# Side-chain swaps in a minibinder for a Sphingobacterium RCK domain protein

The target is an RCK C-terminal domain-containing protein from Sphingobacterium.

Target sequence: MQLFLDSFELNSNYSIVEADVPERYVGRSIQEIGFREHYDILVLTILKKTERDSLIGKSKIVTTVLRGIPKPDTVLQQGVIIVIYGDNRNIKEFLKL

Starting binder sequence: SAEEDLLRRIRDSDGISDQTRRQLLRMKRRVARTGRLDDIVDFYLFFRANVPRSDRRIRRAFLRFLFKYGHRTLRAQQ

Backbone model:
């Protein structure tokens, strides 16, 4: 799990989190998972990881943007990053932290 | 307000180009005007790509601004 920011407002229980899709949800659609219904989490977008050769010889993971809000029938694939917004407790439950 | 705080931080940031600053202001105004999730996501992605992680003040103001509209979207999708 990675937070968008290293520090977060202490008086807010909400986060935007960029996370690898948990293995148990790979192959399931956004609708099937039920982010809103089961976790009260909003899916902002999905990023696809690509390894980019850097000009300085080190590789960095670069994310390819799937623009817009993903459709409910979008199936989550291994190797994607989901960007989610929600209460910290709900995010932790979704990610099994 | 979250809108005014973010405006001030965008104006005062030393770590971004004038072109990035202008685009941030355009996107901020669009999010405030429309409240559309597509516009929020576009703003998030542009900010993520163009604003240094080391500028903690602008990042905090940005998150507070987005959380205002994220709450609205969560409530609107009943």
């Amino acid at each position: 799990m990675q937070l968008f920011l290293d520090s977060f407002e202490l008086n807010s229980n909400y986060s935007i989190v960029e996370a690898d899709v948990p293995e148990r949800y790979v192959g399931r659609s956004i609708q099937e998972i039920g982010f809103r219904e089961h976790y009260d989490i909003l899916v902002l977008t999905i990023l696809k990881k690509t390894e980019r050769d850097s000009l300085i010889g080190k590789s960095k993971i670069v994310t390819t943007v799937l623009r817009g809000i993903p459709k409910p029938d979008t199936v989550l694939q291994q190797g994607v990053i989901i960007v989610i917004y929600g209460d910290n407790r709900n995010i932790k439950e979704f990610l099994k932290l | 307000s979250a809108e005014e705080d973010l405006l001030r931080r965008i104006r005062d940031s030393d770590g971004i180009s004038d072109q990035t600053r202008r685009q941030l202001l355009r996107m901020k105004r669009r999010v405030a005007r429309t409240g559309r999730l597509d516009d929020i996501v576009d703003f998030y992605l542009f900010f993520r790509a163009n604003v240094p992680r080391s500028d903690r003040r602008i990042r905090r103001a940005f998150l507070r601004f987005l959380f205002k509209y994220g709450h609205r979207t969560l409530r609107a999708q009943q």

None of these binders has been made or tested, so every structure and outcome is computed rather than measured.

## 1. Leu66→Lys

Problem: Binder Leu66, in helix 4, just grazes target Ile16. Does Leu66→Lys make a better or worse predicted binder than the starting design, our baseline?

Solution: A far worse one. The mutant cannot be placed reliably on the target, perhaps because lysine brings a charge into a nonpolar spot.

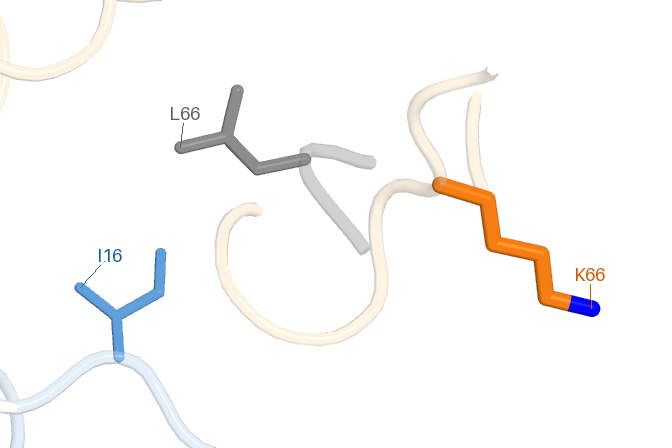
Leu66→Lys is laid onto the baseline's pose, with the old side chain in gray, the new one in orange and target Ile16 in blue. Dashes in these pictures mark polar contacts in a single prediction; the text goes by what most predictions agree on, which may be fewer bonds.

## 2. His71→Arg

Problem: Binder His71, in helix 4, rests against target Tyr14. Where does His71→Arg stand relative to the baseline in predicted binding?

Solution: Behind it. Arginine only brushes target Tyr14 and Tyr85, and binder Leu74 loses its backbone hydrogen bond to target Arg36. A compact ring probably fits beside these tyrosines better than a long, flexible chain.

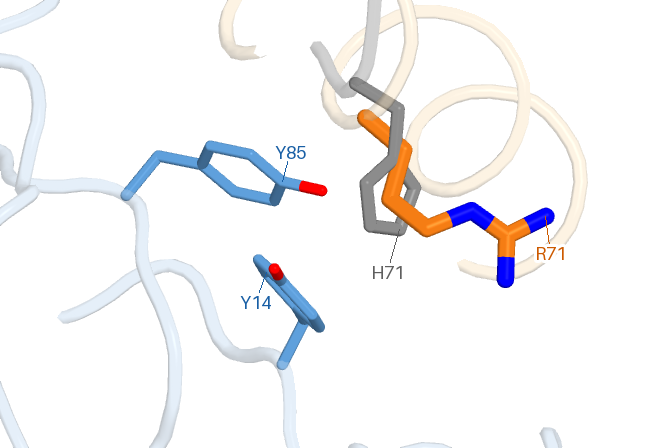
His71→Arg is shown with target Tyr14 and Tyr85.

## 3. Arg56→Ala

Problem: Binder Arg56, in helix 4, has no lasting contact with the target. If I order Arg56→Ala, should I expect better or worse binding than the baseline's?

Solution: Neither; the prediction is about the same, and the baseline stays. Alanine makes no consistent contact either, which suggests that this side chain contributes little to the interface.

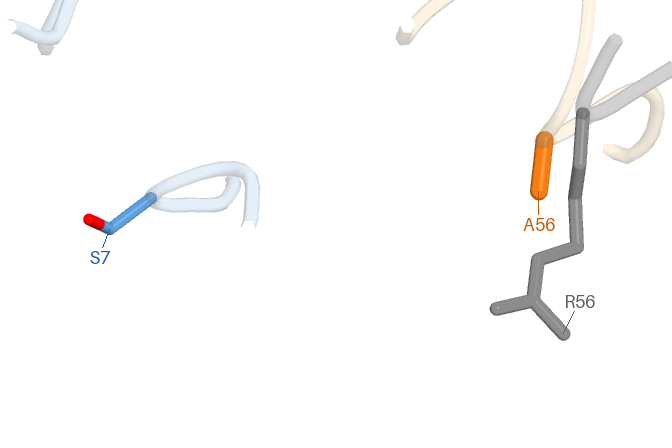
Arg56→Ala is shown with target Ser7.

## 4. Arg48→Val

Problem: Binder Arg48, in helix 3, lies against the target's Phe4, forms a salt bridge with its Glu18 and hydrogen-bonds to its Thr63. Could you assess whether Arg48→Val gives a better or worse predicted binder?

Solution: A far worse one, with no dependable bound structure. Short, nonpolar valine can supply neither the salt bridge nor the hydrogen bond, which likely explains the loss.

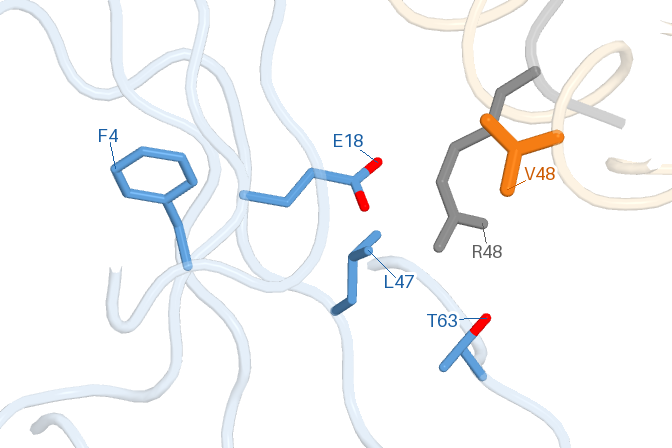
Arg48→Val is shown with target Phe4, Glu18, Leu47 and Thr63.

## 5. Gln77→Val

Problem: Binder Gln77, in the loop after helix 4, makes a backbone hydrogen bond to target Arg36. Where does Gln77→Val stand in modelled binding?

Solution: Level with the baseline, which is kept. Valine only skims target Arg36 and Leu42, and binder Leu37 and Leu74 lose their packing on target Leu42 and Arg36, respectively. The binder's tail appears not to depend on glutamine.

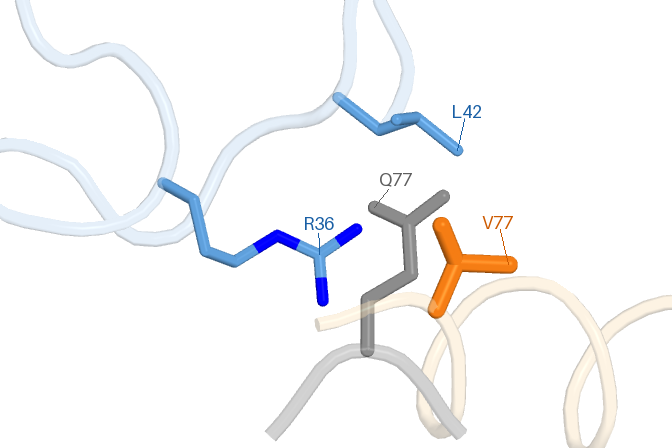
Gln77→Val is shown with target Arg36 and Leu42.

## 6. Tyr44→Ala

Problem: Binder Tyr44, in helix 3, sits against the target's Phe4, Ile16 and Val83 and hydrogen-bonds to its Glu18. Is Tyr44→Ala expected to bind better or worse than the baseline?

Solution: Worse; predicted binding drops sharply, and no trustworthy pose emerges. Alanine presumably leaves a gap over the nonpolar patch. Ring and hydroxyl go together, so their contributions cannot be separated.

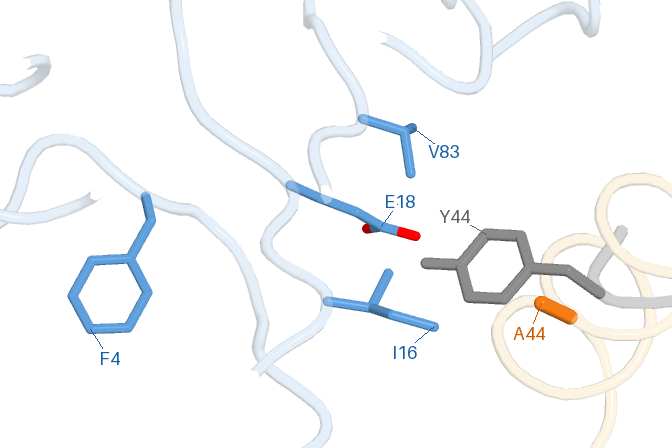
Tyr44→Ala is shown with target Phe4, Ile16, Glu18 and Val83.

## 7. Phe67→Ile

Problem: Binder Phe67, in helix 4, covers target Tyr14, Ser15, Ile16 and Tyr85. Does Phe67→Ile turn this into a better or worse predicted binder?

Solution: A better one, and it becomes the baseline. Isoleucine still meets target Tyr14, Ile16 and Tyr85, while binder Leu66 now packs against target Ile16. The smaller side chain may let the helix settle more snugly on the target's strands.

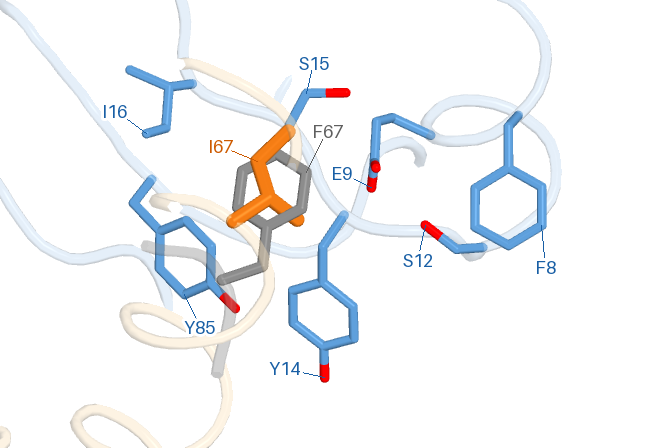
Phe67→Ile is shown with target residues including Tyr14, Ser15, Ile16 and Tyr85.

## 8. Gly70→Asp

Problem: Binder Gly70, in helix 4, scarcely reaches target Tyr85. Would you tell me where Gly70→Asp stands against the new baseline in predicted binding?

Solution: Behind it. Aspartate finds no stable partner. Binder His71 and Arg75 pick up contacts, but binder Gln77 loses its backbone hydrogen bond to target Arg36. An unpaired carboxylate is probably costly this close to a largely nonpolar surface.

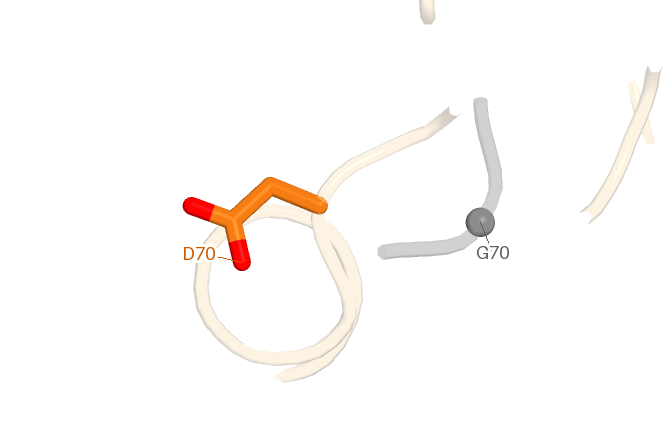
Gly70→Asp is shown with the baseline binder laid onto the mutant's pose.

## 9. Leu66→Trp

Problem: Binder Leu66 now leans on target Ile16 from helix 4. If I order Leu66→Trp, should I expect better or worse binding?

Solution: Worse; predicted binding falls steeply. Tryptophan reaches target Ile16 and Leu44, but binder Arg48, Ile67 and Leu74 lose contact with target Leu47, Tyr14 and Tyr85, respectively. The big ring may wedge the surfaces apart. Taken with the lysine mutant, this suggests that both size and nonpolar character matter here.

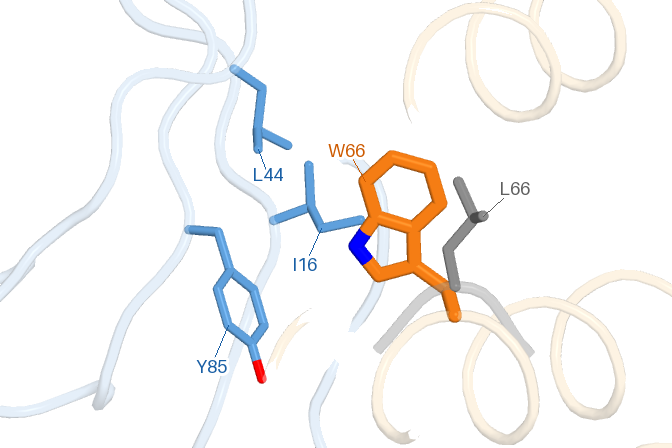
Leu66→Trp is shown with target Ile16, Leu44 and Tyr85.

## 10. Ile67→Tyr

Problem: Binder Ile67, in helix 4, touches target Tyr14, Ile16 and Tyr85. Could you judge whether Ile67→Tyr makes a better or worse predicted binder?

Solution: A worse one. Of those three target residues, tyrosine keeps only Tyr14. Both aromatic residues tried here trail isoleucine, so the site seems to prefer a compact aliphatic side chain.

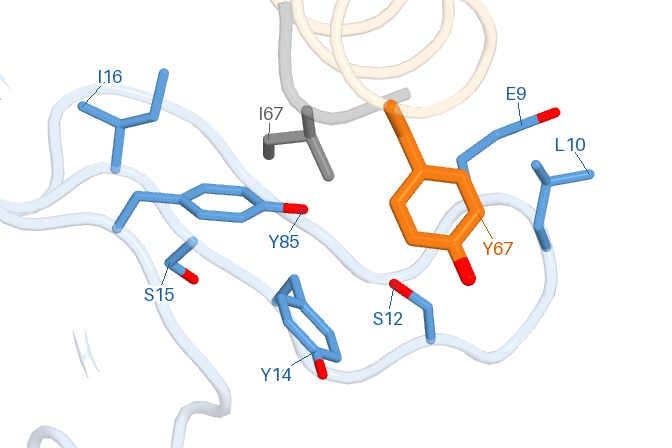
Ile67→Tyr is shown with target residues including Tyr14, Ile16 and Tyr85.

## 11. Gln77→Ile

Problem: In the binder's tail, Gln77 has its backbone hydrogen bond to target Arg36. Where does Gln77→Ile place in computed binding?

Solution: Level with the baseline, so it is not carried forward. Isoleucine lies against target Leu42 in place of that bond. As with valine, the likely reading is that this peripheral position tolerates different chemistry.

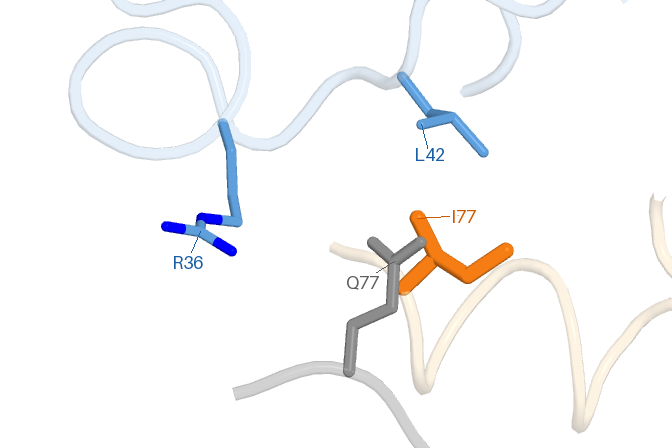
Gln77→Ile is shown with target Arg36 and Leu42.

## 12. Leu45→Glu

Problem: Binder Leu45, in helix 3, presses against target Val65. Is Leu45→Glu predicted to bind better or worse than the baseline?

Solution: Far worse. Glutamate touches the target's Val65 and Arg67 and hydrogen-bonds to its Thr45 and the backbone of its Gly68, while binder Gln77 loses its bond to target Arg36. The new hydrogen bonds probably fail to repay the cost of stripping water from a charged group.

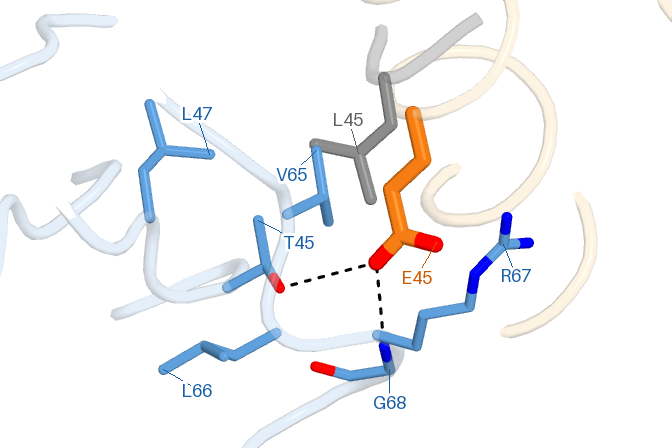
Leu45→Glu is shown with target residues including Thr45, Val65, Arg67 and Gly68.

## 13. Gly70→Leu

Problem: Binder Gly70, in helix 4, makes only glancing contact with target Tyr85. Does Gly70→Leu yield a better or worse predicted binder?

Solution: A far better one, and it joins Phe67→Ile in the baseline. Leucine nestles against target Ile16, Leu44 and Tyr85. Binder Leu63, Thr73 and Leu74 gain contacts, although binder Arg48 and Ile67 give some up. Leucine likely fills a nonpolar hollow that glycine leaves empty, and it may also steady the helix.

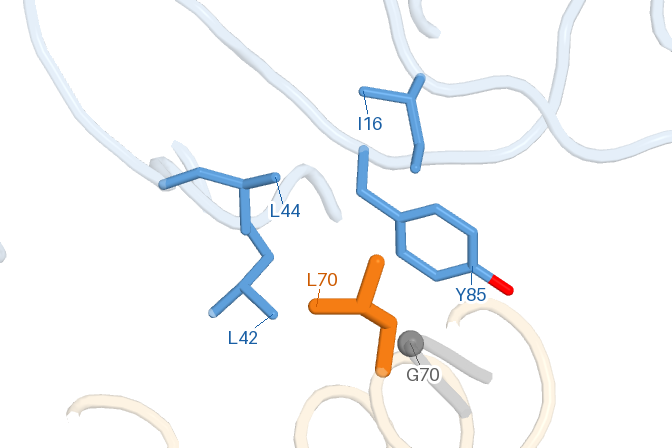
Gly70→Leu is shown with target Ile16, Leu42, Leu44 and Tyr85.

## 14. Arg59→Gly

Problem: Binder Arg59, in helix 4, lies along target Phe4 and hydrogen-bonds to its backbone. Where does Arg59→Gly stand against the updated baseline in predicted binding?

Solution: Level with it, and arginine stays. Glycine has no regular partner, and binder Tyr44 and Leu63 lose some packing, while binder Ile67 gains target Leu10 and Ile16. Either the arginine's contacts are worth little, or the repacking offsets their loss.

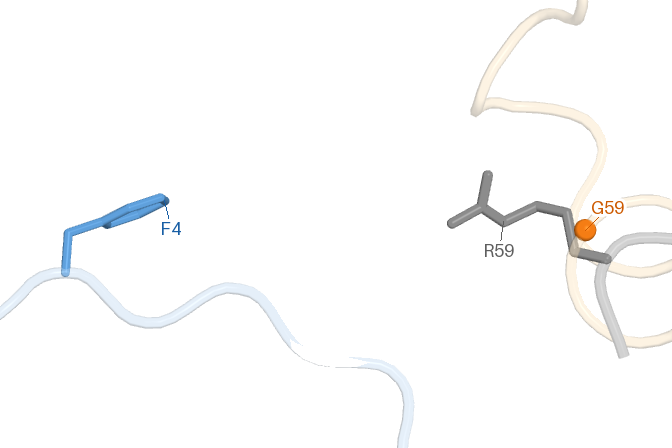
Arg59→Gly is shown with target Phe4.

## 15. Leu70→Glu

Problem: Binder Leu70, in helix 4, contacts target Ile16, Leu44 and Tyr85. If I order Leu70→Glu, should I expect better or worse binding?

Solution: Worse; predicted binding drops a long way, and the complex has no convincing arrangement. Glutamate presumably fares badly because it trades nonpolar packing for a buried charge, in keeping with the aspartate mutant at this position.

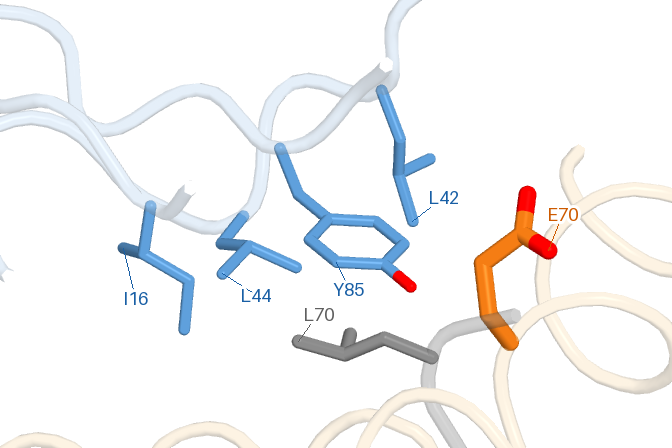
Leu70→Glu is shown with target Ile16, Leu42, Leu44 and Tyr85.

## 16. Leu63→Ser

Problem: Binder Leu63, in helix 4, sits among target Leu5, Leu10 and Ile16. Could you assess whether Leu63→Ser gives a better or worse predicted binder?

Solution: Neither; it stays comparable, and the baseline is unchanged. Serine keeps only target Leu5, and binder Tyr44 and Arg60 also shed contacts. Binder Ile67 now meets target Ile16, which may compensate in part, but the contacts do not fully explain the tolerance.

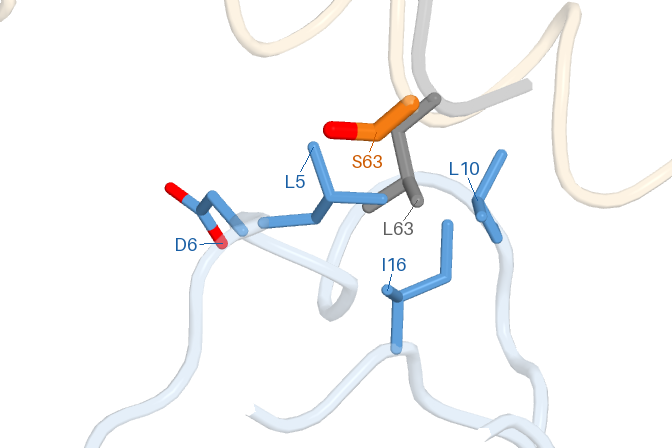
Leu63→Ser is shown with target Leu5, Asp6, Leu10 and Ile16.

## 17. Val41→Gln

Problem: Binder Val41, in helix 3, rests on target Leu44 and Ile69. Would you tell me where Val41→Gln stands in modelled binding?

Solution: Level with the baseline, which keeps valine. Glutamine hydrogen-bonds to target Thr45 and the backbone of target Leu44 while still touching target Ile69. Other contacts shift in both directions. This strand seems to accept a neutral polar side chain because it offers hydrogen-bond partners.

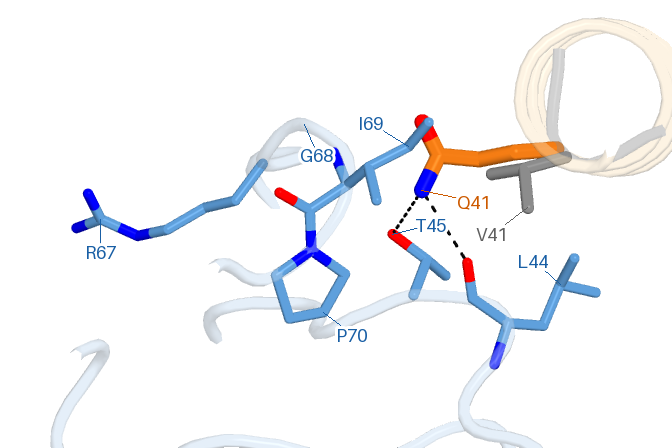
Val41→Gln is shown with target residues including Leu44, Thr45 and Ile69.

## 18. Arg59→Trp

Problem: From helix 4, binder Arg59 contacts target Phe4 and hydrogen-bonds to its backbone. Is Arg59→Trp expected to bind better or worse than the baseline?

Solution: Neither; the prediction is about the same, and the swap is not kept. Tryptophan lies against target Phe8 instead, and binder Leu63 trades target Leu5 and Ile16 for that same ring. With glycine also tolerated, side-chain size appears to matter little here.

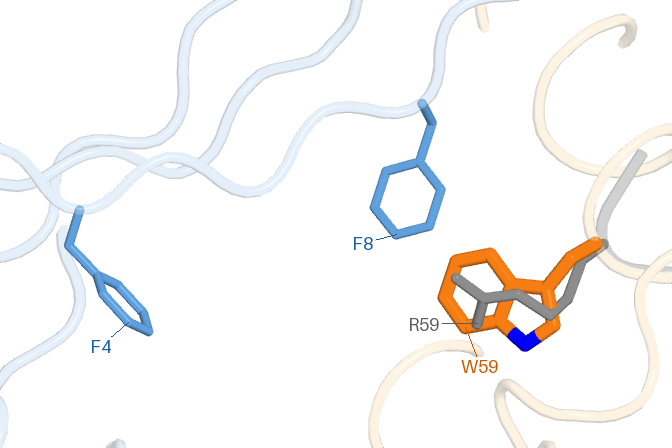
Arg59→Trp is shown with target Phe4 and Phe8.

## 19. Val41→Thr

Problem: Binder Val41 meets target Leu44 and Ile69 from helix 3. Does Val41→Thr turn this into a better or worse predicted binder?

Solution: Neither; it remains comparable, and the baseline stands. Threonine touches target Leu44 and Gly68 and hydrogen-bonds to the backbone of that leucine, amid mixed gains and losses elsewhere. It is probably tolerated because it resembles valine in shape and, like glutamine, finds a partner for its polar group.

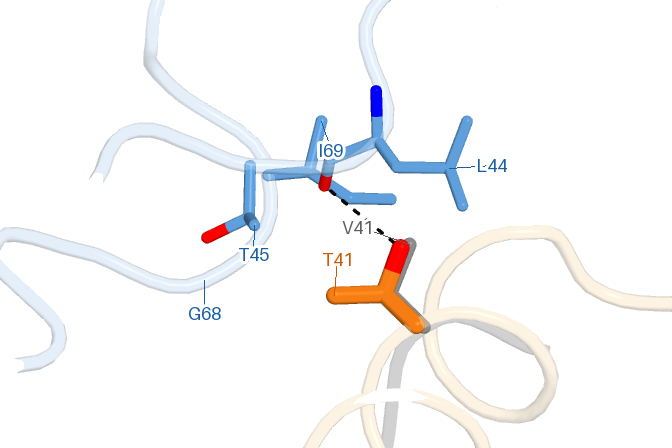
Val41→Thr is shown with target Leu44, Thr45, Gly68 and Ile69.

## The best design and what the target wants

The best design overall is Phe67→Ile/Gly70→Leu, which is predicted to bind far better than the start and has a confidently modelled interface.

Final binder sequence: SAEEDLLRRIRDSDGISDQTRRQLLRMKRRVARTGRLDDIVDFYLFFRANVPRSDRRIRRAFLRFLIKYLHRTLRAQQ

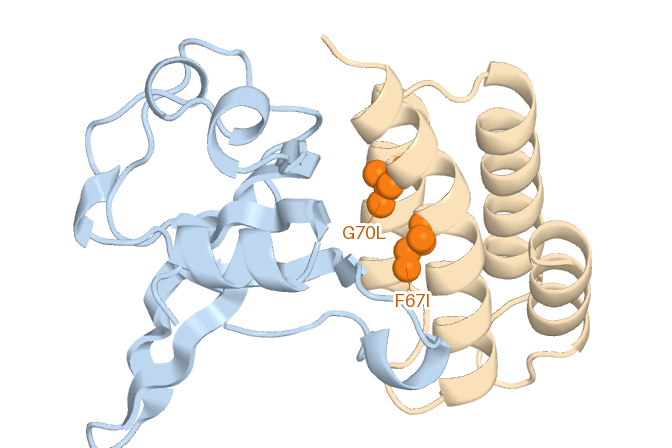
The whole final complex is shown with the target in pale blue, the binder in pale orange and the side chains from Phe67→Ile/Gly70→Leu as orange spheres.

The predictions favor a binder that covers the target's strands around Ile16, Leu44 and Tyr85 with medium-sized aliphatic side chains. On binder helix 4, that means leucine at 70, which gives the largest gain, isoleucine at 67 and leucine at 66. Nearby, binder His71 is preferred to arginine beside target Tyr14.

On binder helix 3, they favor keeping Tyr44 and Arg48, which combine packing with polar bonds to target Glu18, and the nonpolar Leu45 against target Val65. Binder positions 41, 56, 59, 63 and 77 accept the swaps tried without a clear predicted gain or loss.

The predictions disfavor acidic side chains at binder positions 45 and 70, lysine or tryptophan at 66, aromatic rings at 67, and small nonpolar replacements at 44 and 48. Overall, they reward close nonpolar fit around the existing polar anchors more than extra bulk or added hydrogen bonds.